Editing a minibinder against a histidine kinase

The target was a histidine kinase, or a portion of one: MPTPPVRTVAVIDDDRRVLTSLANLLASGGYGTRAYESALDFFSDGHSGLVCVITDLGMRPIDGIQVLDRTVHSDAATPVIIITGKPSEHAEDYYLQRGALGFFRKPVDGDALLDLLDSIA

The starting minibinder was: RKELLRKAKDLIKRLERVLREARRYPDSDMIMSAASNIIGFFQKVIEKFEGGDGGDLSEEDEELFEFAEENYEIYERTAERLERRVEELKQ

Structure prediction before any mutation:
Amino acid sequence: MPTPPVRTVAVIDDDRRVLTSLANLLASGGYGTRAYESALDFFSDGHSGLVCVITDLGMRPIDGIQVLDRTVHSDAATPVIIITGKPSEHAEDYYLQRGALGFFRKPVDGDALLDLLDSIA
Amino acid sequence: RKELLRKAKDLIKRLERVLREARRYPDSDMIMSAASNIIGFFQKVIEKFEGGDGGDLSEEDEELFEFAEENYEIYERTAERLERRVEELKQ
Repeated sequence: MPTPPVRTVAVIDDDRRVLTSLANLLASGGYGTRAYESALDFFSDGHSGLVCVITDLGMRPIDGIQVLDRTVHSDAATPVIIITGKPSEHAEDYYLQRGALGFFRKPVDGDALLDLLDSIA
Repeated sequence: RKELLRKAKDLIKRLERVLREARRYPDSDMIMSAASNIIGFFQKVIEKFEGGDGGDLSEEDEELFEFAEENYEIYERTAERLERRVEELKQ
């Protein structure tokens, strides 16, 4: 039987260790990963063929709020999950009202993240 | 620190078993890649702390240890899921 296309998640974080840790977690849930060290790299590549985008908030020069706004309002309307390692400027509800599918603090609860991803299938 | 190293060694043993079992199956590439990455990460942690006898850690090495401590749970949960995926291949 041919292997069906792998459902792919984009991960955007300027810390390579975080990218690798999330890629391993996603693989354990059956998801492929496209990893980006910056929002600019993500925007340059485009987001076709993605089931979700996971983005860090505290990136420069383009932060995760800009990733959220542009991605949720794109033609594909790809779901966006926010992660953050530092106290966020806003409470979780702020990001959810802006269209985020979910919000997690680092270190991410891996079971909760995968449960959320599975729910949008 | 000693507790993290003990946990890392245990996690490596679990994931080495995952690799030995998963390689028997054709749809195991993602499982094997993730397991290998985690093993490699914790082998590096162990090497830095046991090999250097703890007295001369660079700032970069201290940051590695802190990251491993803070994120151990995500690695352990990932390992458990990889173990379950291997068991599913056997079924």

Nothing was measured in a lab, so every structure and outcome here is a computed prediction.

1. With M30L+E63A, the binder's predicted hold on the target tightened. In binder helix 2, M30 had rested against target V6, A27, G30 and Y31, while leucine kept only A27 and G30. Binder position 63, in helix 3, grazed target R17 before and after. Elsewhere, binder R81 gained a hydrogen bond to target S28, and binder I74 shifted from target L25 to P107. The gain may have come from this reseating, though neither edit was tested alone. Both entered the baseline.

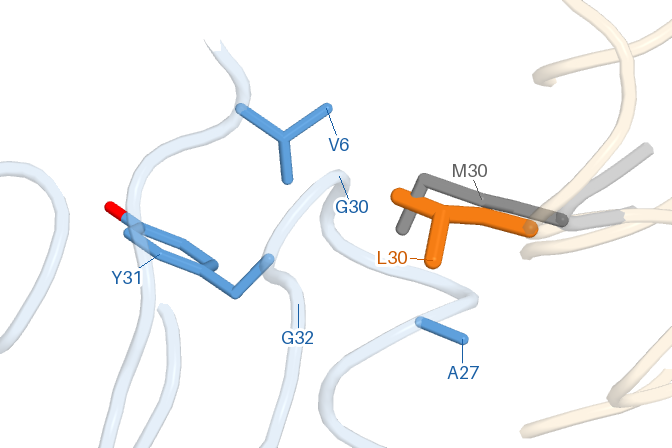
Binder edit M30L, with the old side chain gray, the new one orange, and target V6, A27, G30 and Y31 blue. Each close-up shows one of several predicted models, with close polar atoms joined by dashes; a bond that most other predictions lack is treated as absent in the text.

2. The modeled complex suggested that L64I+R81Q greatly loosened binding versus the baseline. Binder L64 had only brushed target R17, but R81, farther along helix 3, had met target S28 and L114 and formed a salt bridge with D111. Glutamine lacks the charge for that bridge, a possible contributor, but the candidate had no reliable docking to inspect. The baseline stayed.

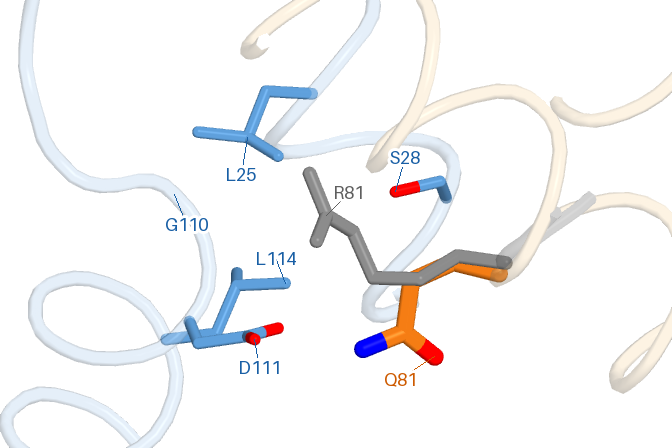
Binder edit R81Q beside target S28, D111 and L114.

3. Introducing L30Y+R81P was predicted to lower binding sharply. No dependable binding geometry emerged, and both edits were dropped. Tyrosine put a large ring where binder L30 had fitted against target A27 and G30. Proline removed the charge facing target D111 and, lacking a backbone amide hydrogen, may also have distorted binder helix 3.

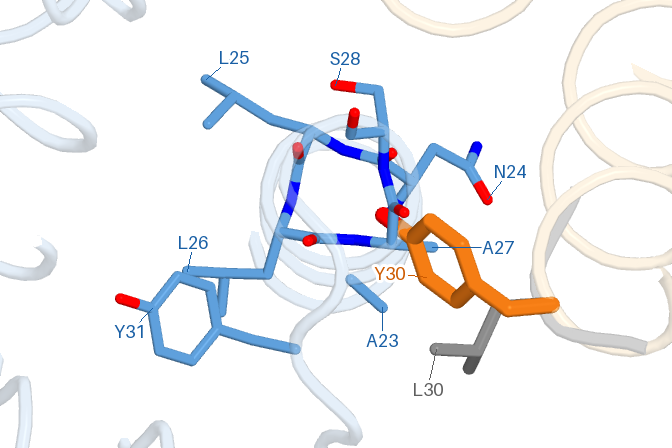
Binder edit L30Y, overlaid on the earlier pose, near target N24, A27, S28 and Y31.

4. The candidate I38V+A63L+F67I+Y75P was classed as strongly affinity-reducing in the prediction. In the baseline, binder I38 had touched target N24, F67 had lain against target R17 and V18, and Y75 had covered target S21, while binder A63 was marginal. A proline within helix 3 was a natural suspect, but with so many edits and no trustworthy placement, the cause stayed open. None was kept.

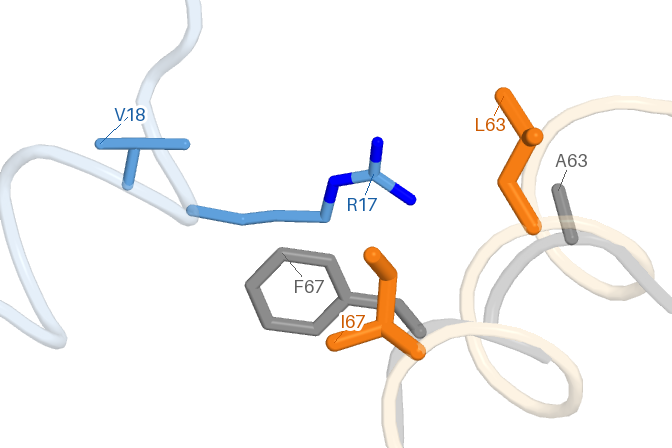
Binder edits F67I and A63L, overlaid on the earlier pose, with target R17 and V18.

5. The expected effect of A34V+R81A on affinity was severely detrimental. Binder A34, in helix 2, had sat against target N24, where a branched valine might have been crowded. Alanine at binder position 81 removed most of the side chain that had reached target S28, D111 and L114. The complex was too uncertain to separate these possibilities, and the baseline stood.

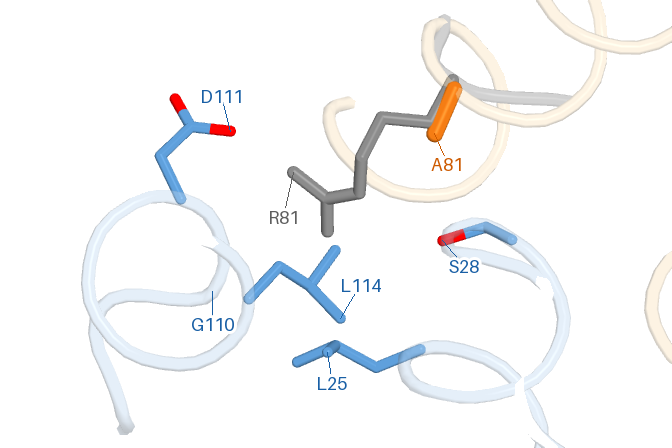
Binder edit R81A, overlaid on the earlier pose, facing target S28, D111 and L114.

6. Introducing L30N+R81W into the binder greatly lowered its predicted affinity. Asparagine made the contact with target A27 and G30 polar, and tryptophan replaced a flexible cation near target D111 with a bulky neutral ring. Either could have been a poor match, but no convincing bound arrangement showed which. The pair was discarded.

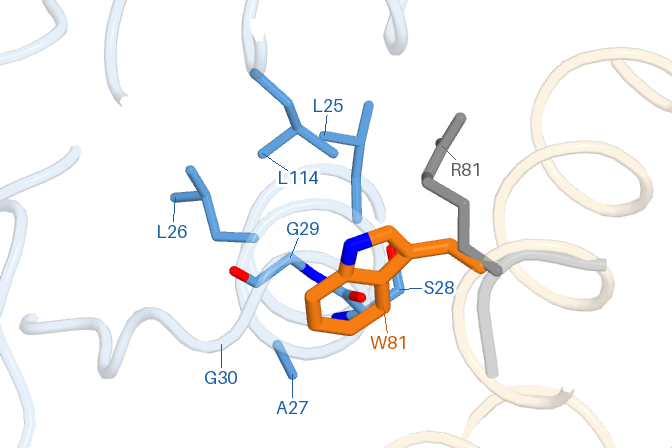
Binder edit R81W, overlaid on the earlier pose, near target L25, S28 and L114.

7. With D27Q+L30F+I38V+R85V, the modeled hold on the target loosened drastically. Binder D27, in a loop, had made no lasting contact. Binder L30 had met target A27 and G30, I38 had met target N24, and R85 in helix 3 had leaned on target S28. Enlarging the first of these side chains while shortening the others may have spoiled the fit, although the new contacts could not be established. The baseline was retained.

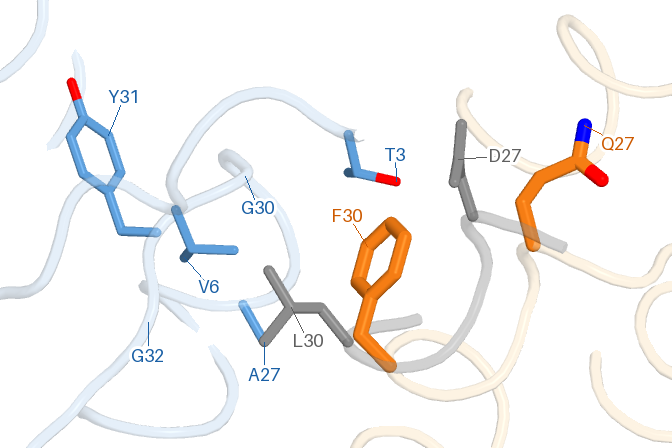
Binder edits L30F and D27Q with target T3, V6, A27, G30 and Y31.

8. Modeling suggested that I38F+E70P left binding far weaker than the baseline's. Binder E70 had only skimmed target P107, so proline's strain on helix 3 seemed a likelier problem than the lost glutamate. Phenylalanine at binder position 38 may also have been too bulky beside target N24. The binder found no clear seat, and neither edit advanced.

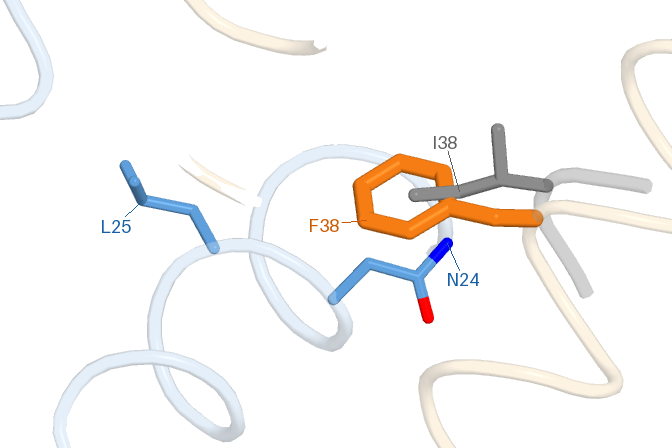
Binder edit I38F next to target N24 and L25.

9. Introducing A34R+F67D was expected to cut binding steeply. Arginine put a long, charged side chain where binder A34 had nestled against target N24. Aspartate might in principle have paired with target R17, but it gave up the aromatic surface that binder F67 had laid over target R17 and V18. No credible complex supported such a pairing, and the candidate was set aside.

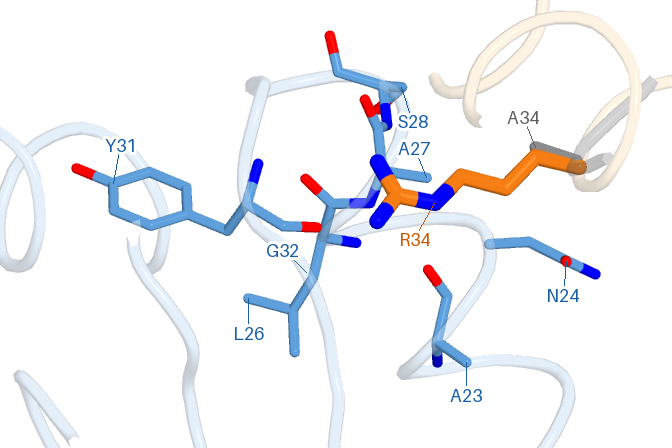
Binder edit A34R, overlaid on the earlier pose, near target A23, N24 and A27.

10. The prediction classed D27S+Y75L as heavily affinity-reducing. Since binder D27 had no persistent partner, the simplest inference was that leucine could not replace the ring of binder Y75 against target S21. An effect on the loop remained possible, as the edits came together and the docking was unresolved. Both were dropped.

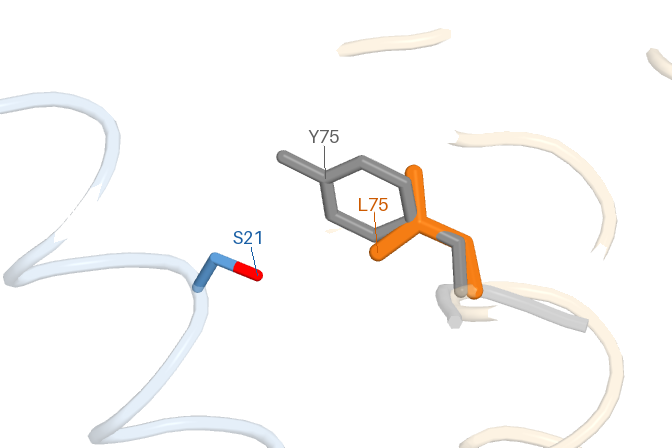
Binder edit Y75L opposite target S21.

11. The computed effect of L30A+E70M on affinity was strongly detrimental. Binder A30 only grazed target A27, where leucine had sat snugly against target A27 and G30, and methionine at binder position 70 engaged target P107 no more than glutamate had. Binder R81 lost its hydrogen bond and packing with target S28, although binder T78 picked up target L25. Shrinking position 30 may have let the binder shift unfavorably. The baseline stayed.

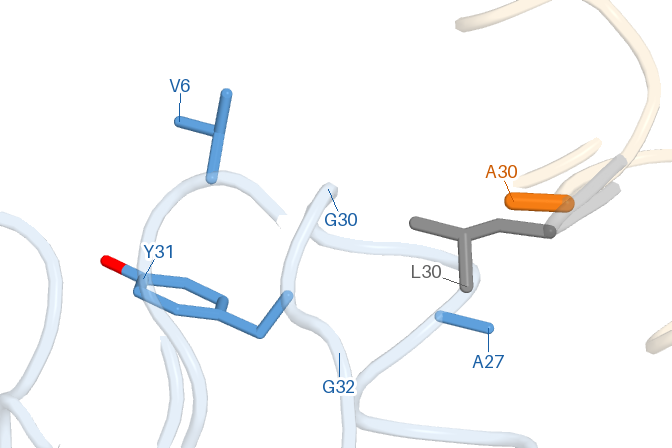
Binder edit L30A with target V6, A27, G30 and Y31.

12. Introducing F67I+Y75H into the binder lowered its modeled affinity by a wide margin. Both edits shrank large aromatic side chains on helix 3, F67 against target R17 and V18, and Y75 against target S21. Reduced surface coverage was a reasonable explanation, though there was no reliable structure to confirm it. Neither edit was kept.

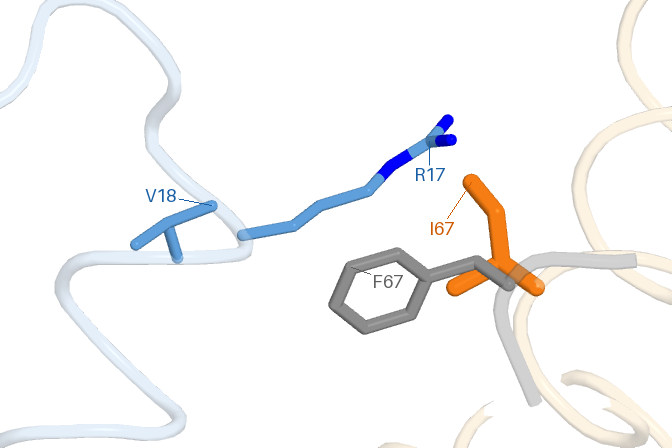
Binder edit F67I beside target R17 and V18.

13. With I38M+I74T, the predicted hold on the target tightened. Binder M38 kept the contact with target N24. Binder position 74, in helix 3, traded isoleucine's packing against target P107 for a threonine hydrogen bond to the backbone of target V108. A hydroxyl can suit exposed loop backbone, and flexible methionine may have settled well against the target helix, but their contributions were not separated. This candidate became the baseline.

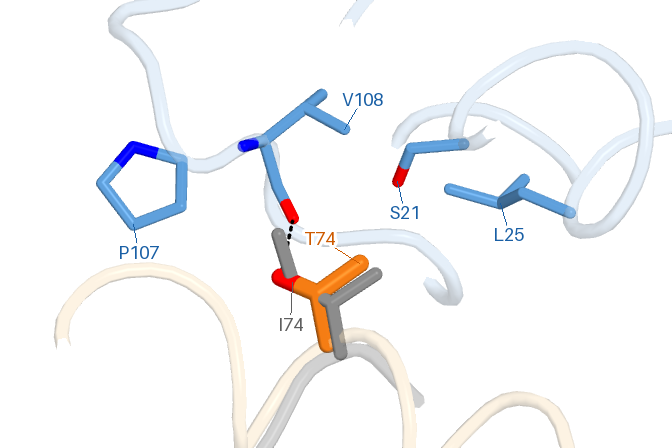
Binder edit I74T among target S21, L25, P107 and V108.

14. The model suggested that D27I+A63W+F67E+R81D greatly loosened binding versus the new baseline. There, binder D27 had brushed target T3, and binder A63 had made a backbone hydrogen bond to target R17. The edits added bulk at position 63, removed the ring over target R17 and V18, and put a negative charge opposite target D111. Repulsion plausibly contributed, but the binder could not be placed with confidence, and the candidate was dropped.

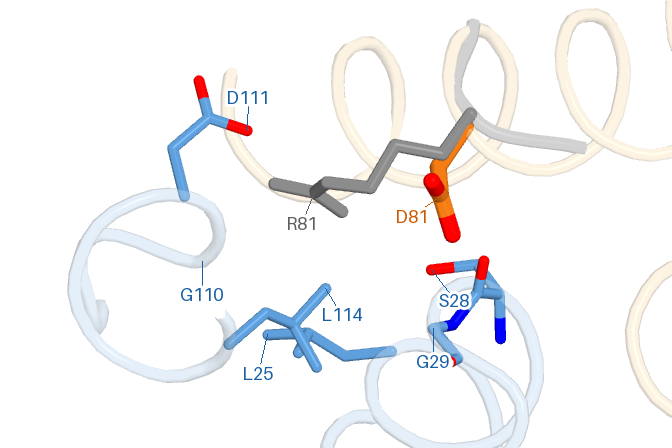
Binder edit R81D, overlaid on the earlier pose, facing target S28, G110, D111 and L114.

15. Introducing N37T+R81V was predicted to reduce binding severely. Binder N37, in helix 2, had hydrogen-bonded to target N24, which the shorter threonine might not have reached. Valine offered neither the charge that binder R81 had presented to target D111 nor a polar group for target S28. No well-defined complex resulted, and the baseline stood.

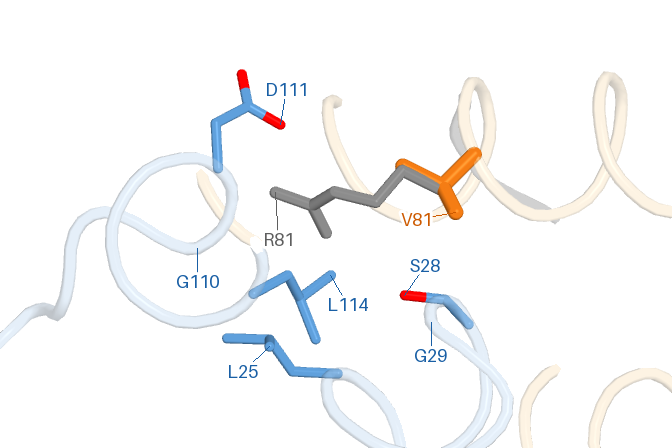
Binder edit R81V, overlaid on the earlier pose, near target S28, D111 and L114.

16. The candidate Y75A+R81V was computed to be strongly affinity-reducing. Alanine stripped away the ring that had covered target S21, and valine again removed the charge facing target D111. The binding geometry was uncertain. A repeat loss with R81V cast suspicion on valine, but each time its companion edit had also altered a contact. The pair was discarded.

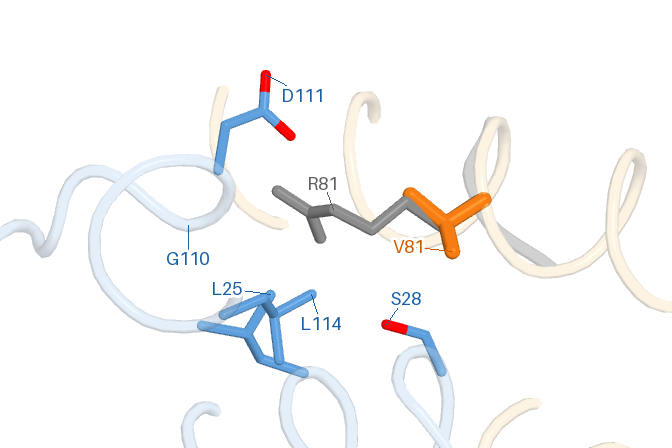
Binder edit R81V with target L25, S28, D111 and L114.

17. The expected effect of L30V+N37L on affinity was highly detrimental. In this baseline, binder L30 had reached target A27, G30 and Y31, a patch for which valine may have been too short. A leucine side chain at binder position 37 could not hydrogen-bond to target N24. Both explanations remained inferences without a settled docking, and neither edit advanced.

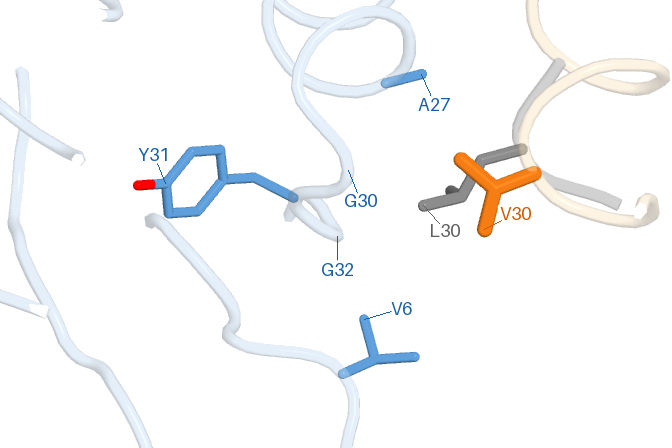
Binder edit L30V near target V6, A27, G30 and Y31.

18. Introducing I39T+D56N+T74L+R81K into the binder raised its predicted affinity. Binder L74 gave up threonine's hydrogen bond for nonpolar contact with target L25 and V108. Binder K81 kept the salt bridge to target D111 and lay against D111 and L114, while letting go of target S28 and G110. Binder N37 also gained packing against target N24. Binder positions 39, in helix 2, and 56, in a loop, had no consistent target contact before or after. That made the helix 3 edits the likelier source of the gain, without proving it. All four were carried forward.

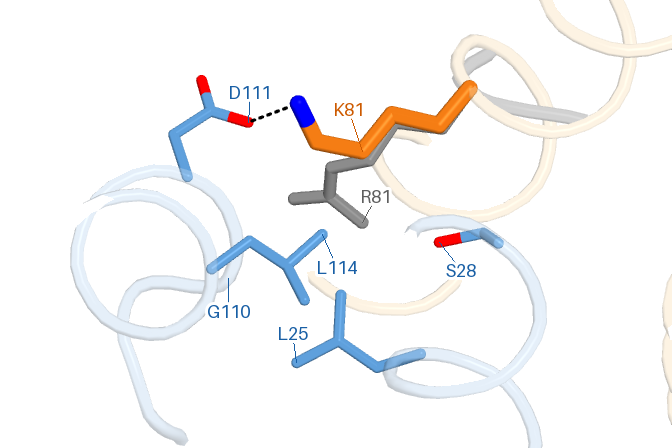
Binder edit R81K beside target S28, G110, D111 and L114.

19. With E70I+K81N, the modeled hold on the target was essentially unchanged. Binder I70 settled against target P107, which glutamate had only skimmed. Binder N81 touched target S28 but lost target L114 and the salt bridge to D111. The new packing may have offset those losses, or the bridge may have mattered less than earlier candidates implied. Either way, a positive charge at position 81 was dispensable in this setting. The baseline was retained.

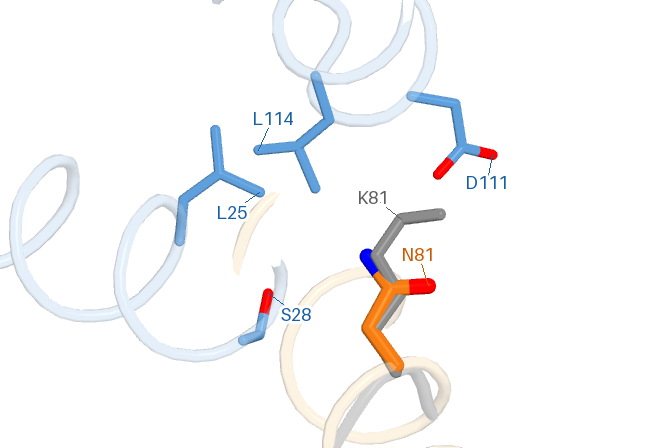
Binder edit K81N with target L25, S28, D111 and L114.

The best design overall was candidate 18, whose predicted binding was far better than the starting design's and whose interface was modeled with confidence. Relative to the start, it carried M30L+I38M+I39T+D56N+E63A+I74L+R81K.

Its sequence was: RKELLRKAKDLIKRLERVLREARRYPDSDLIMSAASNMTGFFQKVIEKFEGGDGGNLSEEDEALFEFAEENYELYERTAEKLERRVEELKQ

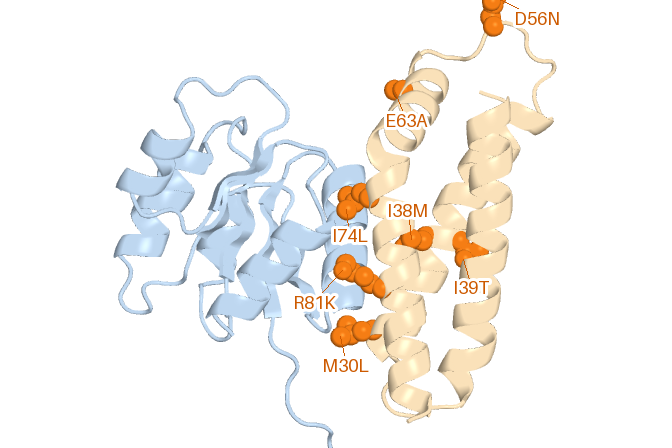
The whole final complex, with the target pale blue, the binder pale orange, and side chains that differ from the start as orange spheres.

The predictions favored a binder that presented helices 2 and 3 to the target helix running through R17 to S28, and to the nearby stretch around V108 and D111. On binder helix 2, they favored a medium-sized nonpolar side chain at position 30, with leucine against target A27 and G30. Target N24 was surrounded by the binder's small A34, hydrogen-bonding N37 and flexible M38.

On binder helix 3, they favored large aromatics at 67, over target R17 and V18, and at 75, over target S21. Position 74 accepted either a threonine bonded to the target backbone or, in the best design, a leucine against target L25 and V108. Position 81 suited a long cation, lysine or arginine, near target D111 and L114, although asparagine was tolerated alongside E70I. The interface also included binder R77 paired with target D111, binder T78 against target N24 and L25, and binder L82 and R85 against target S28. Of those, only R85 was ever edited.

The predictions disfavored candidates that put proline in helix 3, replaced the aromatics at 67 or 75, enlarged A34 or replaced N37. The same went for a smaller, polar or aromatic residue at 30, and for glutamine, alanine, valine, tryptophan or aspartate at 81. Every candidate combined edits, so these are changes to be wary of, with their individual costs still unknown.